Client: The target is a flavodoxin domain-containing protein from Mucilaginibacter.

Target sequence: MKGIIIYKGKYGATAQYAAWLAEALCLPVIDVDQRAPGDLSAYDYVIIGSPVYVGKLLLRDWLHKNASMLQGKKVFLFIVSSAADGDKPRQEAVIKANIPDELARDYSIYFARGRVIVNKLSWTDKLIVKIGAFLEKDPQKKAVMRRGFDGMKRENINSLIKSVLQYSNSEALL

Starting minibinder: MDVANLKIEEYSDEELREIAKDLLREIIKNITAEAVEKFISFAERLGKAGVDYSGVFDGVLYN

Predicted complex (target, then binder):
């Protein structure tokens, strides 16, 4: 089976996960902000990556526009979001807000922790973080918002890698 | 929508977070004192009602 990794990111966390996936799976990678993925007819499965930005997937519009091209292919979607630490209802809320139910039913969806490097944030995002830290009452969470954090771990994508390998090897073995 | 007169008890926590995200998106689109004041005022009402800000600042923190 042939696969491809397609992603959209903002500050590098999604790009890093895409690079780790490409290394582990020996797959090509496309950043949709750098080039169009072209004709996907050569691929049996697609791994799609996007962060959430204020509740919306950055890749949401691309996904909706290209849904027909993805039809008949196995789709693995990884979402970089704070919902990676949340319970099922929080993850379901992200999915429901971003992906039509009929597509979400067929996708294999995975959440991964990201990172915040405060000095690399845009001016607007720095303002938003300052507002959020002001509103946050928990001193520990407030300090994390002001300091940043790095939740990125290679292990965060292990279950996704396992699922892709099980799918990509299924016709060769079964 | 008239967020200042919104009755918080008529909405689920998740619906209230979606409204907060809409107000935050207005700030991102065009930073004005009015947009910032509207967001902070609404978010403080959520905090007083025990509604956390889960996911509202997502992507600024996890991109």
């Amino acid at each position: 089976m042939k696969g491809i990794i397609i992603y959209k990111g903002k500050y590098g966390a999604t790009a890093q996960y895409a690079a780790w996936l490409a290394e582990a799976l020996c797959l090509p990678v496309i950043d949709v902000d750098q080039r169009a993925p072209g004709d996907l007819s050569a691929y049996d499965y697609v791994i799609i990556g996007s962060p959430v930005y204020v509740g919306k997937l950055l890749l949401r519009d691309w996904l909706h526009k290209n849904a027909s091209m993805l039809q008949g292919k196995k789709v693995f979607l990884f979402i970089v979001s704070s919902a990676a630490d949340g319970d099922k209802p929080r993850q379901e809320a992200v999915i429901k807000a971003n992906i039509p139910d009929e597509l979400a039913r067929d996708y294999s969806i995975y959440f991964a922790r990201g990172r915040v490097i405060v000095n690399k944030l845009s001016w607007t995002d720095k303002l938003i973080v300052k507002i959020g830290a002001f509103l946050e009452k928990d001193p520990q969470k407030k300090a994390v918002m002001r300091r940043g954090f790095d939740g990125m771990k290679r292990e965060n994508i292990n279950s996704l890698i396992k699922s892709v390998l099980q799918y990509s090897n299924s016709e060769a073995l079964l | 929508m008239d967020v200042a007169n919104l009755k918080i008890e008529e909405y689920s926590d998740e619906e209230l977070r979606e409204i907060a995200k809409d107000l935050l998106r207005e700030i991102i689109k065009n930073i004005t004192a009015e947009a910032v004041e509207k967001f902070i005022s609404f978010a403080e009402r959520l905090g007083k009602a025990g509604v956390d800000y889960s996911g509202v600042f997502d992507g600024v923190l996890y991109n």

Consultant: Every structure and effect described here is a computed prediction, not a measurement.

Client: The first step is A43→F, in the binder's second helix, where alanine rests against target L135. Would it likely compromise the binder's hold?

Consultant: Yes, it likely would. Phenylalanine still meets L135, but binder Y53 loses that contact and binder D58 leaves target V52. The ring may be too bulky, nudging other residues out of place.

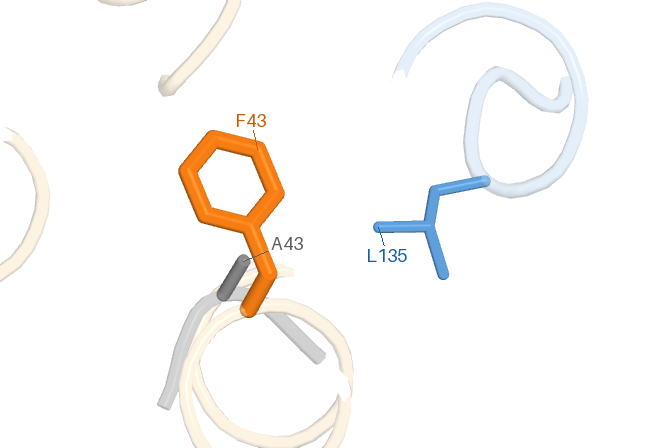
A43→F beside target L135, with the old side chain in gray, the new one in orange and the target in blue. These views use one predicted model apiece and draw its polar contacts as dashes; some don't hold up in repeat predictions, and the text doesn't count them.

Client: The binder's last residue, N63, touches target K10, Y11 and P51 and shares a backbone hydrogen bond with A13. How would N63→Q alter engagement?

Consultant: Predicted engagement stays about the same. Glutamine keeps the packing without the hydrogen bond, suggesting that bond matters little. The starting sequence remains the working design.

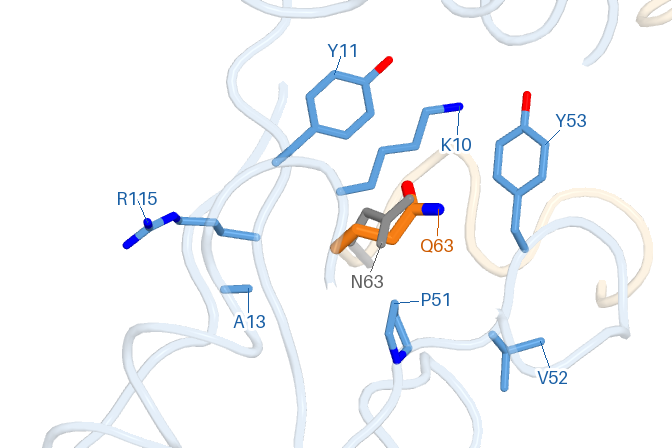
N63→Q with target K10, Y11, A13 and P51.

Client: V36, in the binder's second helix, only grazes target I131. Is binding enhanced by V36→I?

Consultant: Yes, predicted binding is enhanced, and the change enters the working design. Isoleucine settles against I131, its extra carbon probably closing a small hydrophobic gap, although binder R25 loses its packing against target V54 and K56.

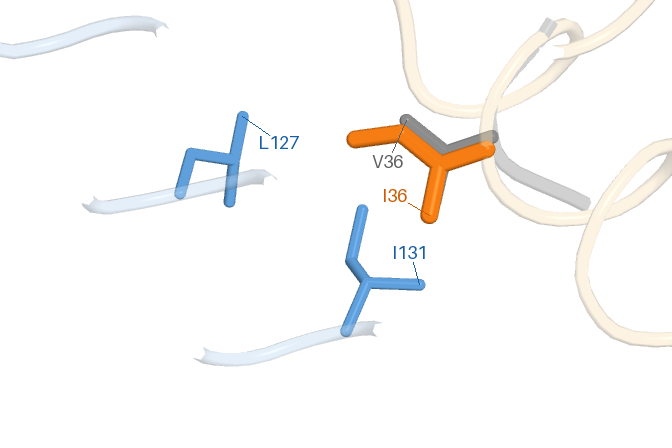
V36→I with target L127 and I131.

Client: R25, in the binder's first helix, hydrogen-bonds to the backbone of target V54 but lies near the similarly positive K56. Would R25→A compromise the hold?

Consultant: Yes, likely severely. The binder can no longer be placed reliably on the target. Alanine cannot supply that hydrogen bond, which seems to outweigh any charge repulsion.

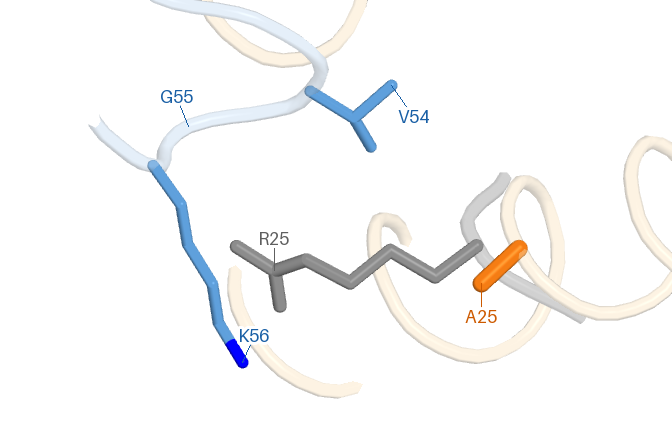
R25→A with target V54, G55 and K56.

Client: F57, in the binder's tail loop, lies against target I128 and G132. How would F57→N affect engagement?

Consultant: It sharply weakens predicted engagement, and no trustworthy bound arrangement emerges. Glycine leaves room on a helix surface for a broad ring, and a small, polar asparagine probably covers that patch poorly.

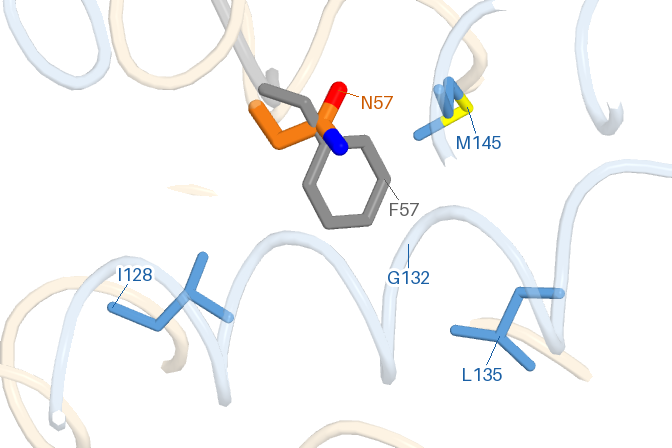
F57→N with target I128, G132, L135 and M145.

Client: Further along the tail, Y62 contacts target S81, S82 and F149. Is binding enhanced by Y62→Q?

Consultant: No, it is predicted to be essentially unaltered, so tyrosine stays. Glutamine keeps those contacts and adds a hydrogen bond to the backbone of target G114. An aromatic ring appears dispensable here.

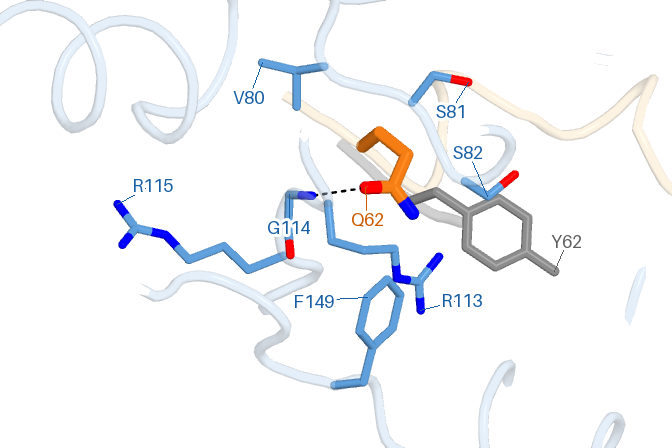
Y62→Q with target S81, S82, G114 and F149.

Client: I31, in the loop between the binder's helices, meets target W123, T124 and L127. Would I31→F loosen the hold?

Consultant: Yes, that is the prediction. The ring reaches the same residues, but binder I36 comes away from target I131. Extra bulk may prop the neighboring helix off the surface.

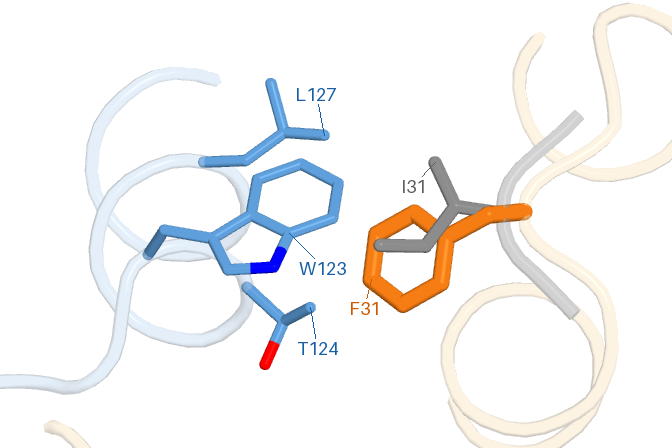
I31→F with target W123, T124 and L127.

Client: Back at binder F57, over target I128 and G132, what would F57→L do to engagement?

Consultant: Modelled engagement falls steeply, leaving no dependable picture of the complex. Leucine is hydrophobic too, so the ring's size or flat shape probably matters as well.

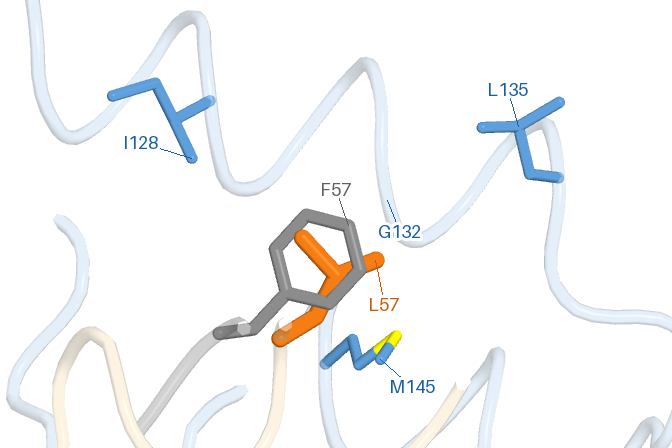
F57→L with target I128, G132, L135 and M145.

Client: Is binding enhanced by R25→I, which replaces the arginine bonded to the backbone of target V54?

Consultant: No, predicted binding is greatly diminished. Isoleucine touches V54 without the hydrogen bond, and binder K21 loses its contact with V54. As with alanine, relieving the repulsion apparently cannot repay the loss of a long hydrogen-bond donor.

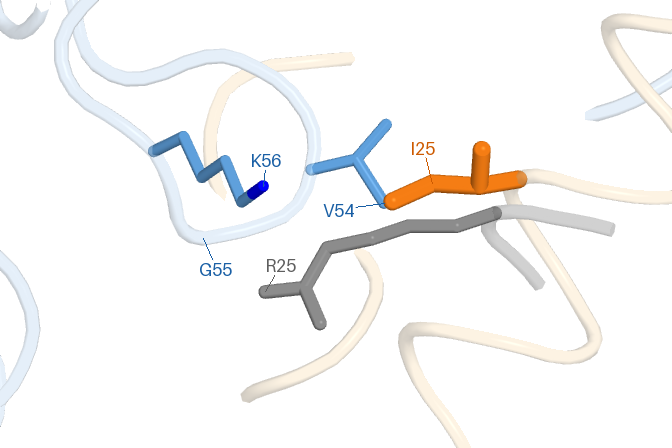
R25→I with target V54, G55 and K56.

Client: L61, in the binder's tail, leans on target M145. Would L61→F compromise the hold?

Consultant: Unlikely; the expected hold is about the same, and leucine stays. Phenylalanine reaches target V116, V144 and F149 as well as M145, so wider contact need not bring a gain.

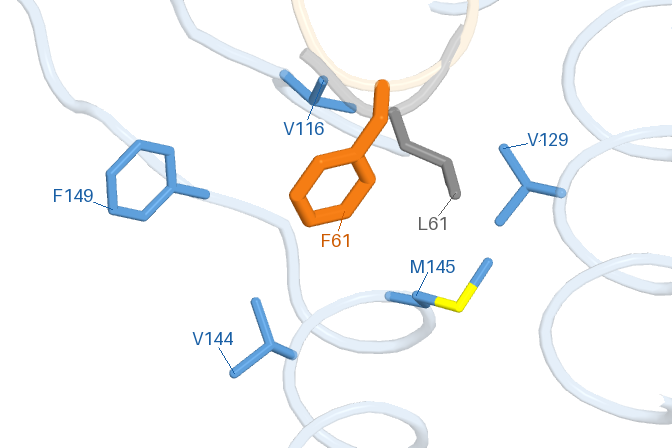
L61→F with target V116, V144, M145 and F149.

Client: How would F57→I, replacing the ring against target I128 and G132, alter engagement?

Consultant: It greatly weakens computed engagement, and the binder's placement becomes uncertain. Isoleucine fares like leucine and asparagine, supporting the inference that this patch needs a broad, flat side chain.

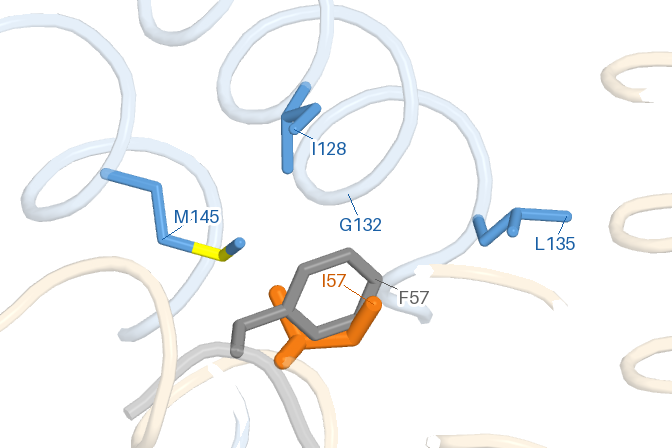
F57→I with target I128, G132, L135 and M145.

Client: G59, in the binder's tail, forms a backbone-to-backbone hydrogen bond with target V52. Is binding enhanced by G59→H?

Consultant: No, it is predicted to diminish. Histidine presses against target V52 and V54, but the hydrogen bond disappears. Glycine probably permits the close approach or backbone shape that the bond requires.

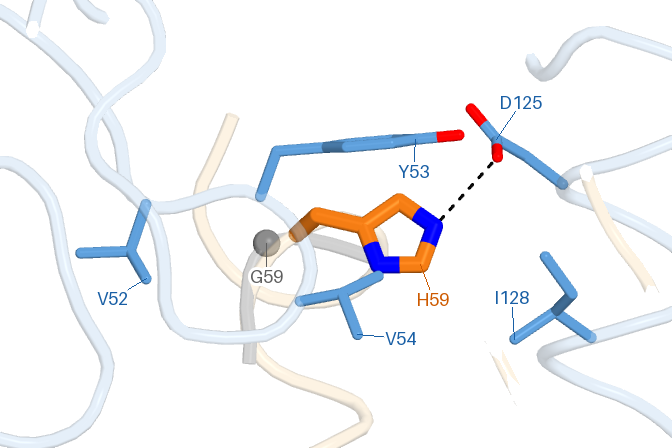
G59→H with target V52, Y53 and V54.

Client: The working design's I36 sits against target I131. Would I36→F compromise the hold?

Consultant: Yes, the predicted loss is large, with no reliable bound structure. Since isoleucine improves on valine, the space seems to accept a little more volume but not a rigid ring.

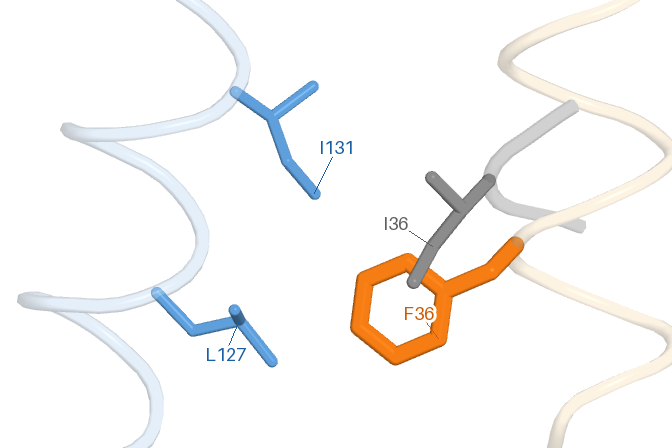
I36→F with target L127 and I131.

Client: The binder's own G55, in the tail, only brushes target R90. How would G55→D affect engagement?

Consultant: It strengthens predicted engagement and joins V36→I in the working design. Aspartate still hardly reaches R90, while binder I31 and N63 lose touch with target T124 and P51, respectively. The contacts don't explain the gain, though attraction to the positive arginine may contribute.

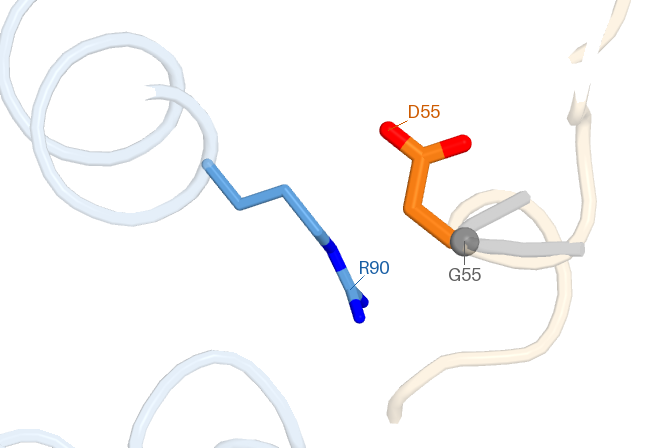
Binder G55→D with target R90.

Client: Binder Y62 now rests on target S82. Is binding enhanced by Y62→R?

Consultant: No, expected binding is much diminished, and there is no credible placement from which to read contacts. Neutral glutamine is tolerated in an earlier working design, so the trouble may be positive charge near target R113 and R115.

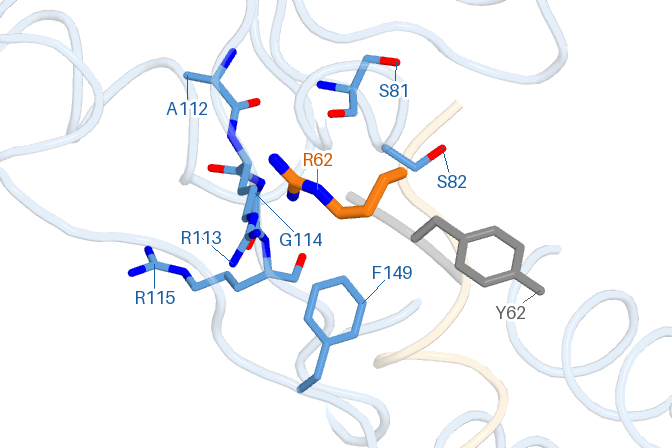
Y62→R laid onto the earlier design's pose, with target S82, R113, R115 and F149.

Client: E14, in the binder's first helix, skims target A93 and K96. Would E14→A compromise the hold?

Consultant: Unlikely; the modelled hold stays about the same, and the change is not kept. Alanine has no consistent contact with the target, suggesting a peripheral position.

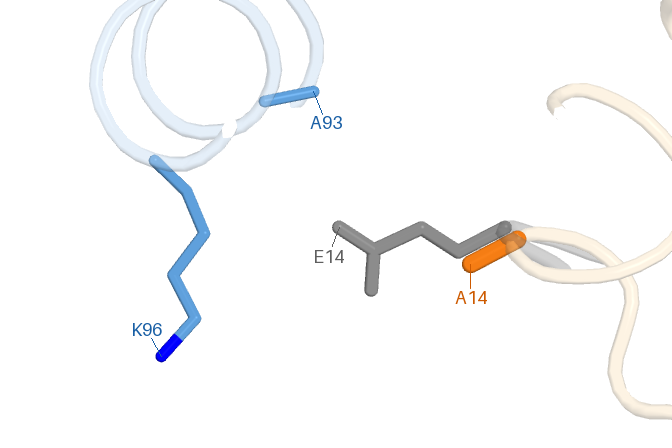
E14→A with target A93 and K96.

Client: Binder L61 now touches target V129 and M145. How would L61→M alter engagement?

Consultant: It strengthens predicted engagement and is carried forward. Methionine keeps those contacts and reaches target G132, perhaps because its flexible chain fits where leucine and phenylalanine do not. The rest of the tail adjusts too, which may contribute: binder D55 now meets target R90, and binder N63 makes backbone hydrogen bonds with target R113 and G114, while binder Y62 leaves target S82.

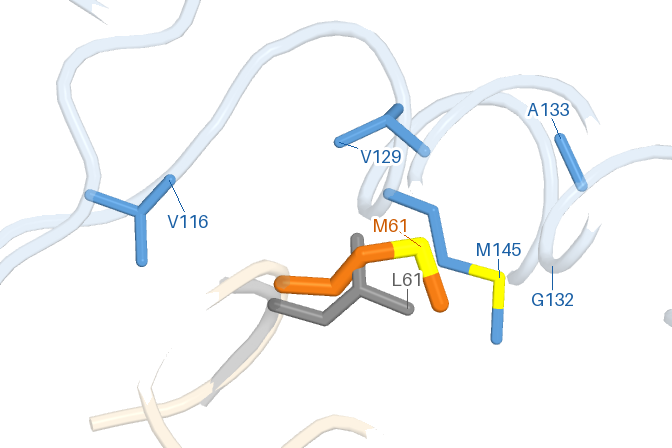
L61→M with target V129, G132 and M145.

Client: Which design comes out best overall?

Consultant: The one carrying V36→I + G55→D + L61→M. It is predicted to bind far better than the start, and its interface is modelled with confidence.

Final sequence: MDVANLKIEEYSDEELREIAKDLLREIIKNITAEAIEKFISFAERLGKAGVDYSDVFDGVMYN

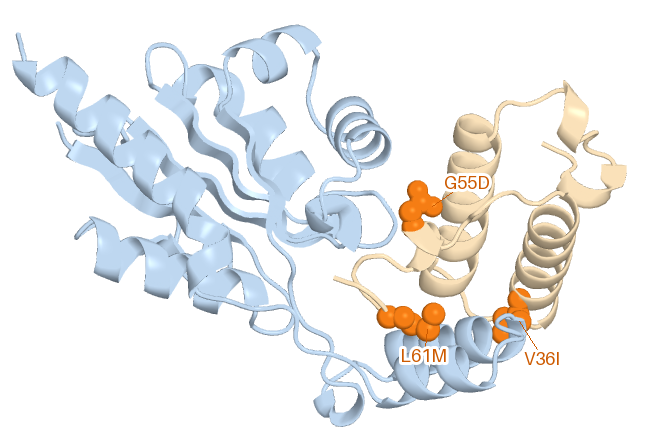
The final complex, with the target in pale blue, the binder in pale orange and the side chains that differ from the start as orange spheres.

Client: So what does this target want from a binder?

Consultant: The predictions favor closely fitted hydrophobic side chains along the target helix from W123 to L135. On the binder, that means phenylalanine at 57, isoleucine at 31 and 36, a small alanine at 43 and a flexible methionine at 61.

They also favor hydrogen bonds to the target backbone around V52 and V54, with arginine at binder position 25 and glycine at 59. Binder D58 bonds to target V54, S81 and S82, though no step tests it. Near target R90, an acidic residue at binder position 55 is preferred, and binder D52 forms a salt bridge with that arginine in the final model.

The changes to avoid are bulky rings at binder positions 31, 36, 43 and 59, arginine at 62, and the loss of either R25 or F57. Additional contacts alone are a poor guide, especially when they come at the cost of the hydrogen bonds to target V52 or V54.